Mutating a nanobody against a thioesterase domain-containing protein

Our target is a thioesterase domain-containing protein from Aquisalinus, with this sequence: MSDTPAQPDDQKLEIGDDLPDFILPMMEASRQFIQNEHNLFARLKTFRPTRIMRGQADFSITVPADFSAAPADSGGQVIHGGIFTILLDTILAYTVWTRLDRFMPIATINLKTDYLGHAEPEQAIKVMAQCEGIADDVAFCSGKAVCAGTGDVIALAEGTFMVGTKGRSSASRL

Our starting nanobody, numbered sequentially along the chain, is: EVQLVESGGGVVQPGGSLRLSCVASRITSPIFFFAWYRQTPGNQRDWLATILGGIFISYADSVKGRFTVSRDNAKNTVYLQMNSLRPEDTALYYCRDYNTGYWGQGTLVTVSS

Co-folded model of the target and the binder:
């Protein structure tokens, strides 16, 4: 029998052919930092990229019960929706960096999240995000979090990011 | 335009140590984002270590525990301390400034008995 188990979606990292060369080193440095620090992302059960392409980033995520909003009335726990806003802010930022020819600092200008469904602790979640484009040093991004098994939408996000240090001081322009 | 100059390469016996330096002539971004790479003839440059913002530091598995990256902000210098050197570490070593996209010219490290 040649029955090979299907490759788990969340264990393979698909990497685009045309990524800026700083992307993978940046992500690896962040990953090693998270593993050694007490911060929000270190407390996630899973927070792992599955696909990184120019303008696109997909992540596999599992959130532990520590982040529950309150016990569900039916006896199930529900993850606090705000975690998805934090996660999407970070993942959208990666999509912006994948479009840059060289590393530049970015900053979130705004982020809107629509909370459309629920996630339970330990549930496999897929986040898919993209940078739609950059105009005049403003990047426009969107993304969503879905239940990996059903595709049901948990949250949608739209955001804009400022790319790089804006301008010189006013004095240098005079 | 930033120029990067690597130095500190040389010939060393297996098990020995070397410290490489990469000096940036200057200035670009408020965020310090550099990496060390190495290259053997006929191969692509292999990533070794990254330092980002002074606190985000990472290493390739092949050098983790043996190599340490650090910086001196006052001198705009990045260091690569290489310990427990092996013959397979023989390569041309480059630094890369991710803010400018520039490479240095490289410094040769030869590990031989």
């Amino acid at each position: 029998m040649s029955d090979t188990p299907a490759q788990p979606d969340d264990q393979k990292l698909e990497i685009g052919d045309d990524l800026p060369d700083f992307i993978l080193p940046m992500m690896e440095a962040s990953r090693q930092f998270i593993q050694n620090e007490h911060n929000l992302f270190a407390r996630l059960k899973t927070f792992r990229p599955t696909r990184i392409m120019r303008g696109q980033a997909d992540f596999s995520i599992t959130v532990p019960a520590d982040f529950s909003a309150a016990p569900a009335d039916s006896g199930g726990q529900v993850i606090h929706g705000g975690i998805f806003t934090i996660l999407l802010d970070t993942i959208l930022a990666y999509t912006v960096w994948t479009r840059l020819d060289r590393f530049m600092p970015i900053a979130t200008i705004n982020l809107k999240t629509d909370y459309l469904g629920h996630a339970e602790p330990e549930q496999a979640i897929k986040v898919m995000a993209q940078c739609e484009g950059i105009a005049d040093d403003v990047a426009f991004c969107s993304g969503k979090a879905v239940c990996a098994g059903t595709g049901d939408v948990i949250a949608l996000a739209e955001g804009t990011f400022m790319v790089g240090t804006k301008g010189r001081s006013s004095a240098s322009r005079l | 335009e930033v120029q990067l100059v690597e130095s500190g390469g040389g010939v060393v016996q297996p098990g020995g140590s070397l410290r490489l330096s990469c000096v940036a002539s200057r200035i670009t971004s408020p965020i310090f984002f550099f990496a060390w790479y190495r290259q053997t003839p006929g191969n692509q440059r292999d990533w070794l270590a990254t330092i980002l913002g002074g606190i985000f530091i990472s290493y390739a598995d092949s050098v983790k525990g043996r190599f340490t990256v650090s910086r001196d902000n006052a001198k705009n210098t990045v260091y690569l301390q290489m310990n427990s050197l092996r013959p397979e570490d023989t390569a041309l070593y480059y630094c890369r400034d991710y803010n400018t996209g520039y490479w240095g010219q490289g410094t040769l490290v030869t590990v031989s008995s």

Every structure and effect we discuss is computed, not measured, with each outcome resting on a prediction of the interface.

We begin with F56I, in the binder's CDR2, and it ranks about the same as the start. The phenylalanine rests against the target's F33. Isoleucine keeps that contact and adds target A29 and L174, while the binder's S58 loses touch with target E28. These changes may offset one another. The starting sequence remains our working design.

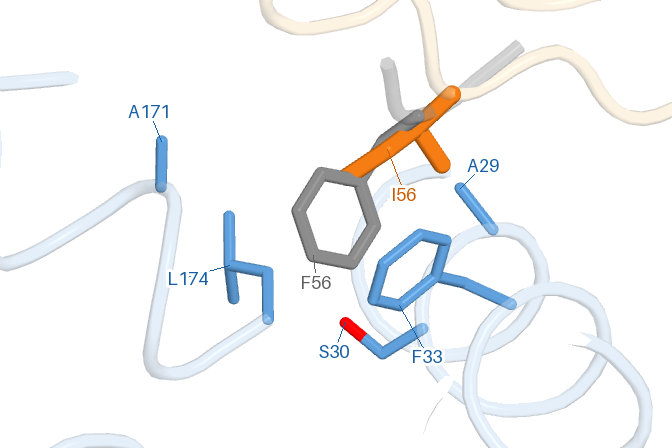
F56I near target A29, F33 and L174, with the old side chain in gray, the new one in orange and target residues in blue. These views use one predicted model apiece and draw its polar contacts as dashes; the text goes by what most predictions agree on, which may be fewer bonds.

Next is Y98Q, in CDR3, which is predicted to impair binding severely. The tyrosine lies against target D21, F22 and P25, and its backbone forms a hydrogen bond with the backbone of target F103. With glutamine, the complex has no reliable pose. A flexible polar side chain probably cannot replace the broad ring that covers this patch.

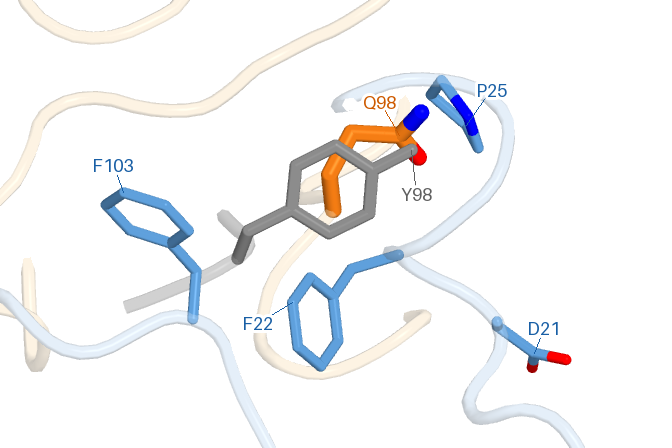
Y98Q with target D21, F22, P25 and F103.

Y59I, in CDR2, ranks worse. The tyrosine's contact is a hydrogen bond from its backbone to target Q32, and the variant cannot be placed with confidence. Isoleucine has the same backbone groups, so the contacts alone do not explain the loss.

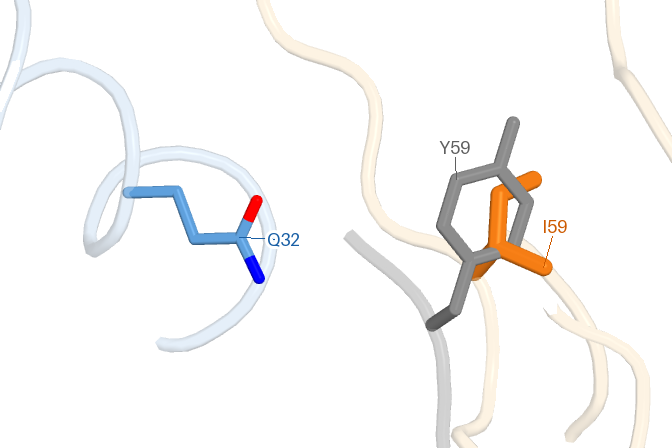
Y59I beside target Q32.

Now take F33W, in the binder's CDR1, which is computed to be strongly unfavorable. This phenylalanine nestles among target F22, M26 and F103, a hydrophobic cluster drawn from helix and loop. Tryptophan is also aromatic, yet it yields no dependable pose. We can infer that the space may be too tight for the larger ring system.

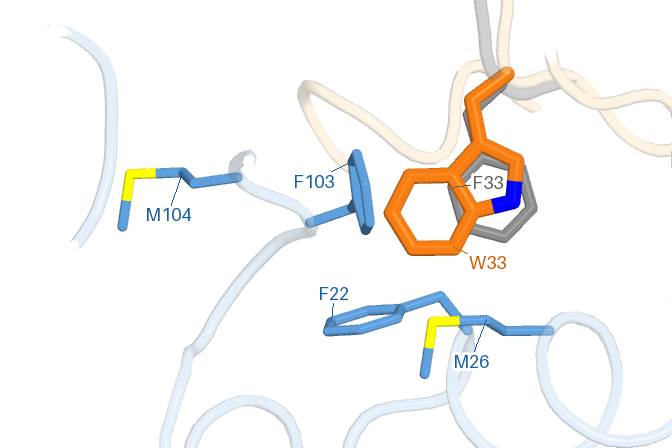
F33W, laid onto the earlier design's pose, with target F22, M26 and F103.

The CDR1 mutation S29R is predicted to impair binding. The serine has no stable contact with the target, and with arginine the placement of the nanobody becomes uncertain. There is no lost contact to blame, though a long, charged side chain might disturb the loop that carries the binder's I31 and F33.

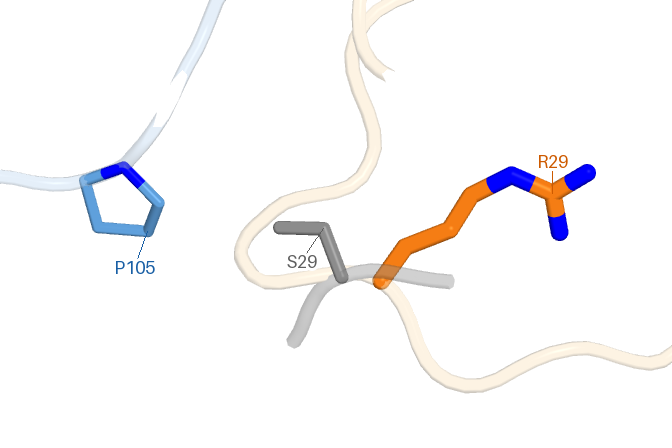
S29R, laid onto the earlier design's pose, near target P105.

At binder position 33, F33R ranks far worse. The ring that meets target F22, M26 and F103 gives way to a charged group, and no convincing complex emerges. Burying a charge among nonpolar side chains is usually costly, which is a likely reason here.

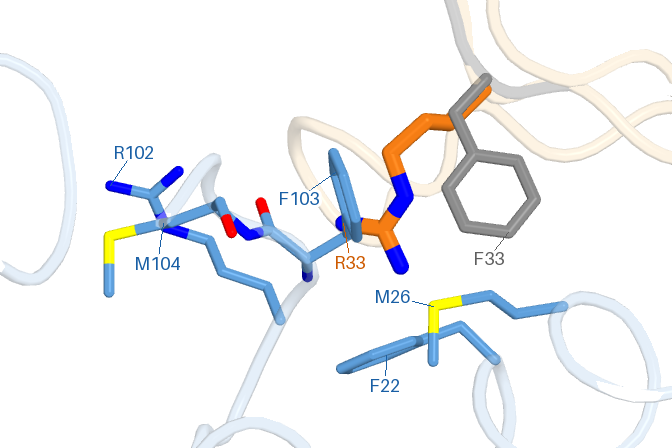
F33R, laid onto the earlier design's pose, with target F22, M26, R102 and F103.

Y59L is computed to be unfavorable. Like isoleucine, leucine leaves the pose unresolved, so we cannot say whether the backbone hydrogen bond to target Q32 survives. With both aliphatic replacements falling short, the tyrosine may help hold this stretch of the binder in shape.

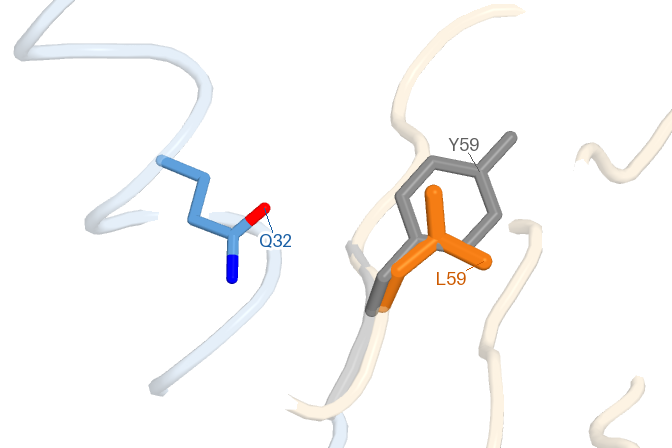
Y59L, laid onto the earlier design's pose, beside target Q32.

With Y98L, the design ranks far worse and again lacks a trustworthy pose. Leucine is hydrophobic, but it does not make up for the tyrosine against target D21, F22 and P25. Taken with glutamine, this suggests that the site wants the size and flat shape of a ring. Our working design is still the starting sequence.

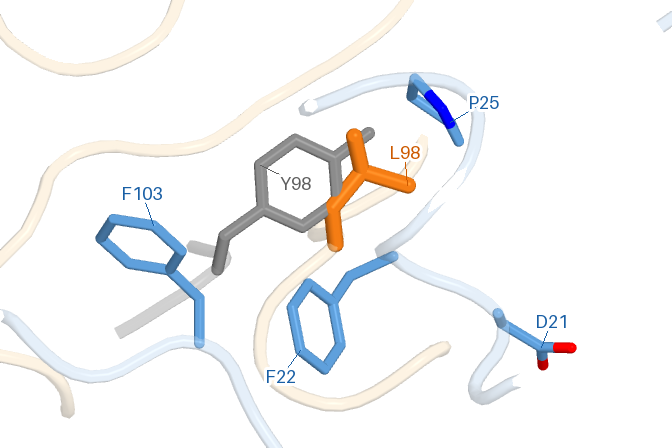
Y98L with target D21, F22, P25 and F103.

We turn to S58G, in CDR2, which is predicted to improve binding greatly. The serine sits against E28, A29 and Q32 on a target helix and hydrogen bonds to the backbone of A29. Glycine gives up that bond and only grazes A29 and Q32, while the binder's P30 gains a contact with target K166.

Why would losing a hydrogen bond help? Perhaps the serine crowds the helix, and removing its side chain lets the whole nanobody settle more comfortably. That is an inference, but it reminds us that a contact is not always a benefit. We carry S58G forward in the working design.

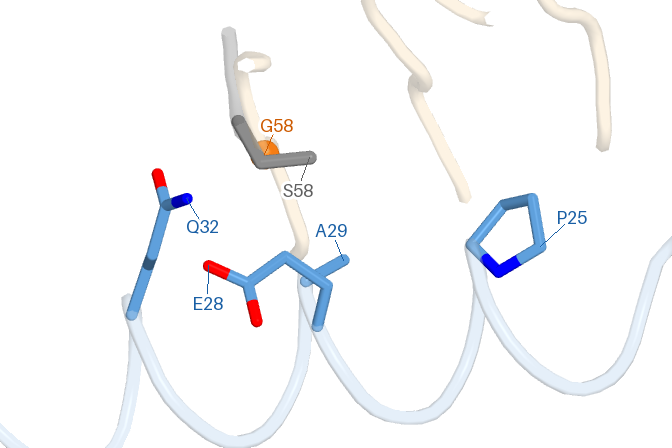
S58G with target P25, E28, A29 and Q32.

On this background we try F56I, and it ranks better. The phenylalanine here touches target F33, A171 and L174. Isoleucine keeps F33 and L174 and trades A171 for A29. These are the same partners it had in the first step, when it made no difference, so the contacts do not fully explain the gain. Possibly glycine at 58 lets the compact, branched side chain fit more snugly against the helix. The working design now carries F56I/S58G.

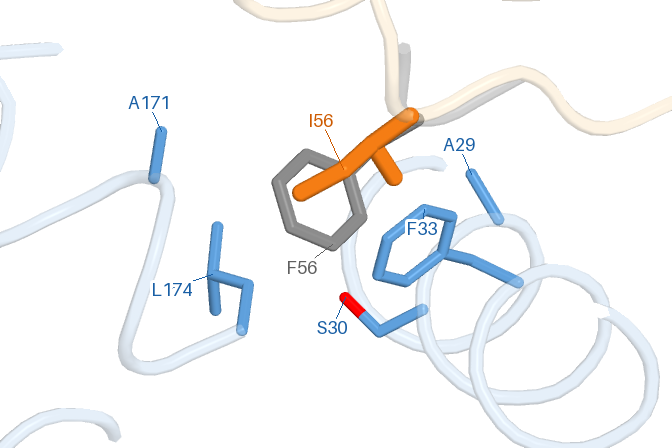
F56I on the S58G background, with target A29, F33, A171 and L174.

G101L, in CDR3, leaves the ranking essentially unchanged. The glycine has no lasting contact, whereas leucine reaches the target's D101, and the binder's T50 picks up target A29. A nonpolar side chain has little to gain from a charged aspartate, which may be why the added contact brings no reward. We keep the glycine.

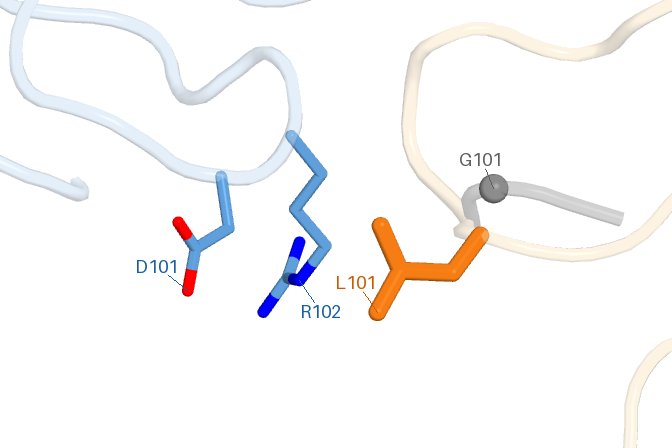
G101L near target D101 and R102.

In CDR2, G54E is computed to be neutral. Neither glycine nor glutamate engages the target steadily, although the neighboring binder residue I55 now touches target F33. The new charge presumably stays in solvent, and we do not adopt it.

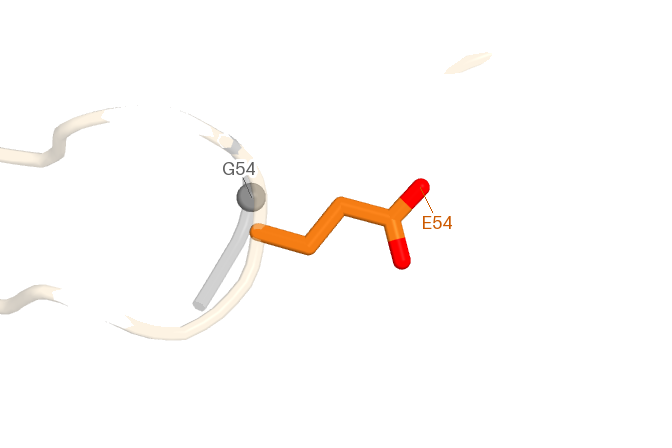
G54E, with no target residue close enough to be drawn.

For I31L, in CDR1, predicted binding stays about level. Both side chains lean on F103 and P105 in a target loop. They have the same size and similar hydrophobicity, and this spot seems indifferent to where the chain branches. Isoleucine stays.

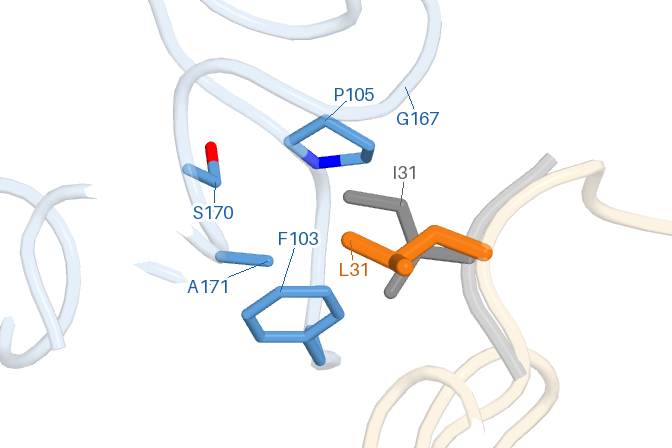
I31L with target F103 and P105.

The binder mutation F33T is predicted to impair binding sharply. Threonine is short and partly polar, and the variant finds no well-defined pose. It probably cannot fill the space that phenylalanine occupies between target F22, M26 and F103.

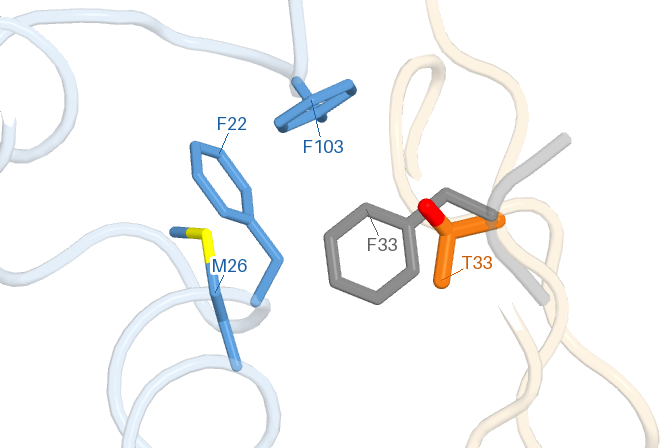
F33T, laid onto the earlier design's pose, with target F22, M26 and F103.

F33G, at the same binder position, ranks far worse. Glycine removes the side chain facing those target residues altogether, and the pose is again uncertain. Larger, charged and smaller replacements all fare badly, which points to a close match between phenylalanine and this hydrophobic cluster.

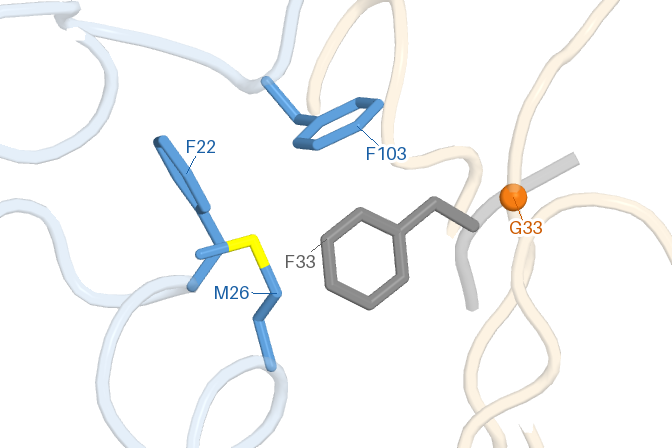
F33G with target F22, M26 and F103.

L52R, in CDR2, is computed to be highly unfavorable. In the working design, the leucine contacts target F103 and L174, while the arginine variant has no credible placement. As at binder position 33, a charge seems poorly suited to the nonpolar surface around target F103. We keep the leucine.

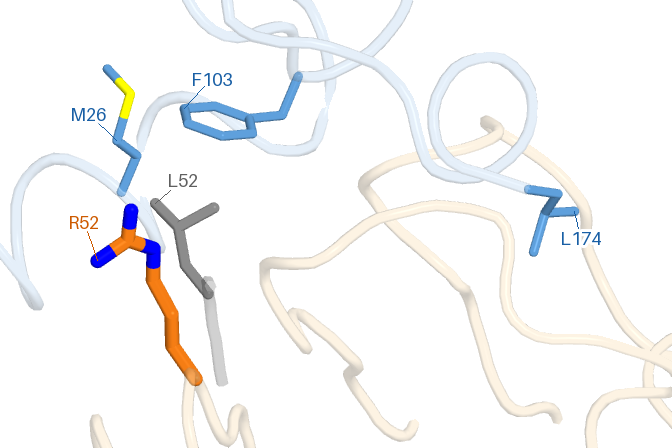
L52R with target M26, F103 and L174.

The best design overall is therefore F56I/S58G. It ranks far better than the start, and its interface is predicted with moderate confidence. Its sequence is: EVQLVESGGGVVQPGGSLRLSCVASRITSPIFFFAWYRQTPGNQRDWLATILGGIIIGYADSVKGRFTVSRDNAKNTVYLQMNSLRPEDTALYYCRDYNTGYWGQGTLVTVSS

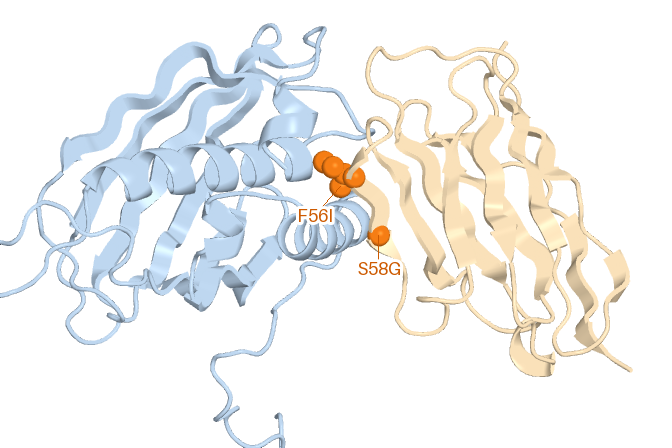
The whole final complex, with the target in pale blue, the binder in pale orange and the side chains that differ from the start as orange spheres.

So what does this target want from a binder? The predictions favor a hydrophobic core built around target F22, M26 and F103. On the binder, that means phenylalanine at 33, tyrosine at 98 covering target D21, F22 and P25, and leucine at 52 against target F103 and L174. Position 31 accepts isoleucine or leucine. Along the target helix, they favor glycine at 58 and, with it, isoleucine at 56, while 59 is best left as tyrosine.

The modelled interface also has binder W47 against target P25 and E28, a salt bridge from binder R96 to target D21, and a backbone hydrogen bond from binder N99 to target R102. Binder K64 sits near the like charge of target R31. None of these binder positions is mutated here, so their importance is untested.

The predictions argue against arginine at binder positions 29, 33 and 52, against a larger or smaller side chain at 33, and against giving up the rings at 59 and 98. Glutamate at 54 and leucine at 101 offer no computed gain. What they favor is a closely fitted nonpolar core, with room left for the target helix at position 58.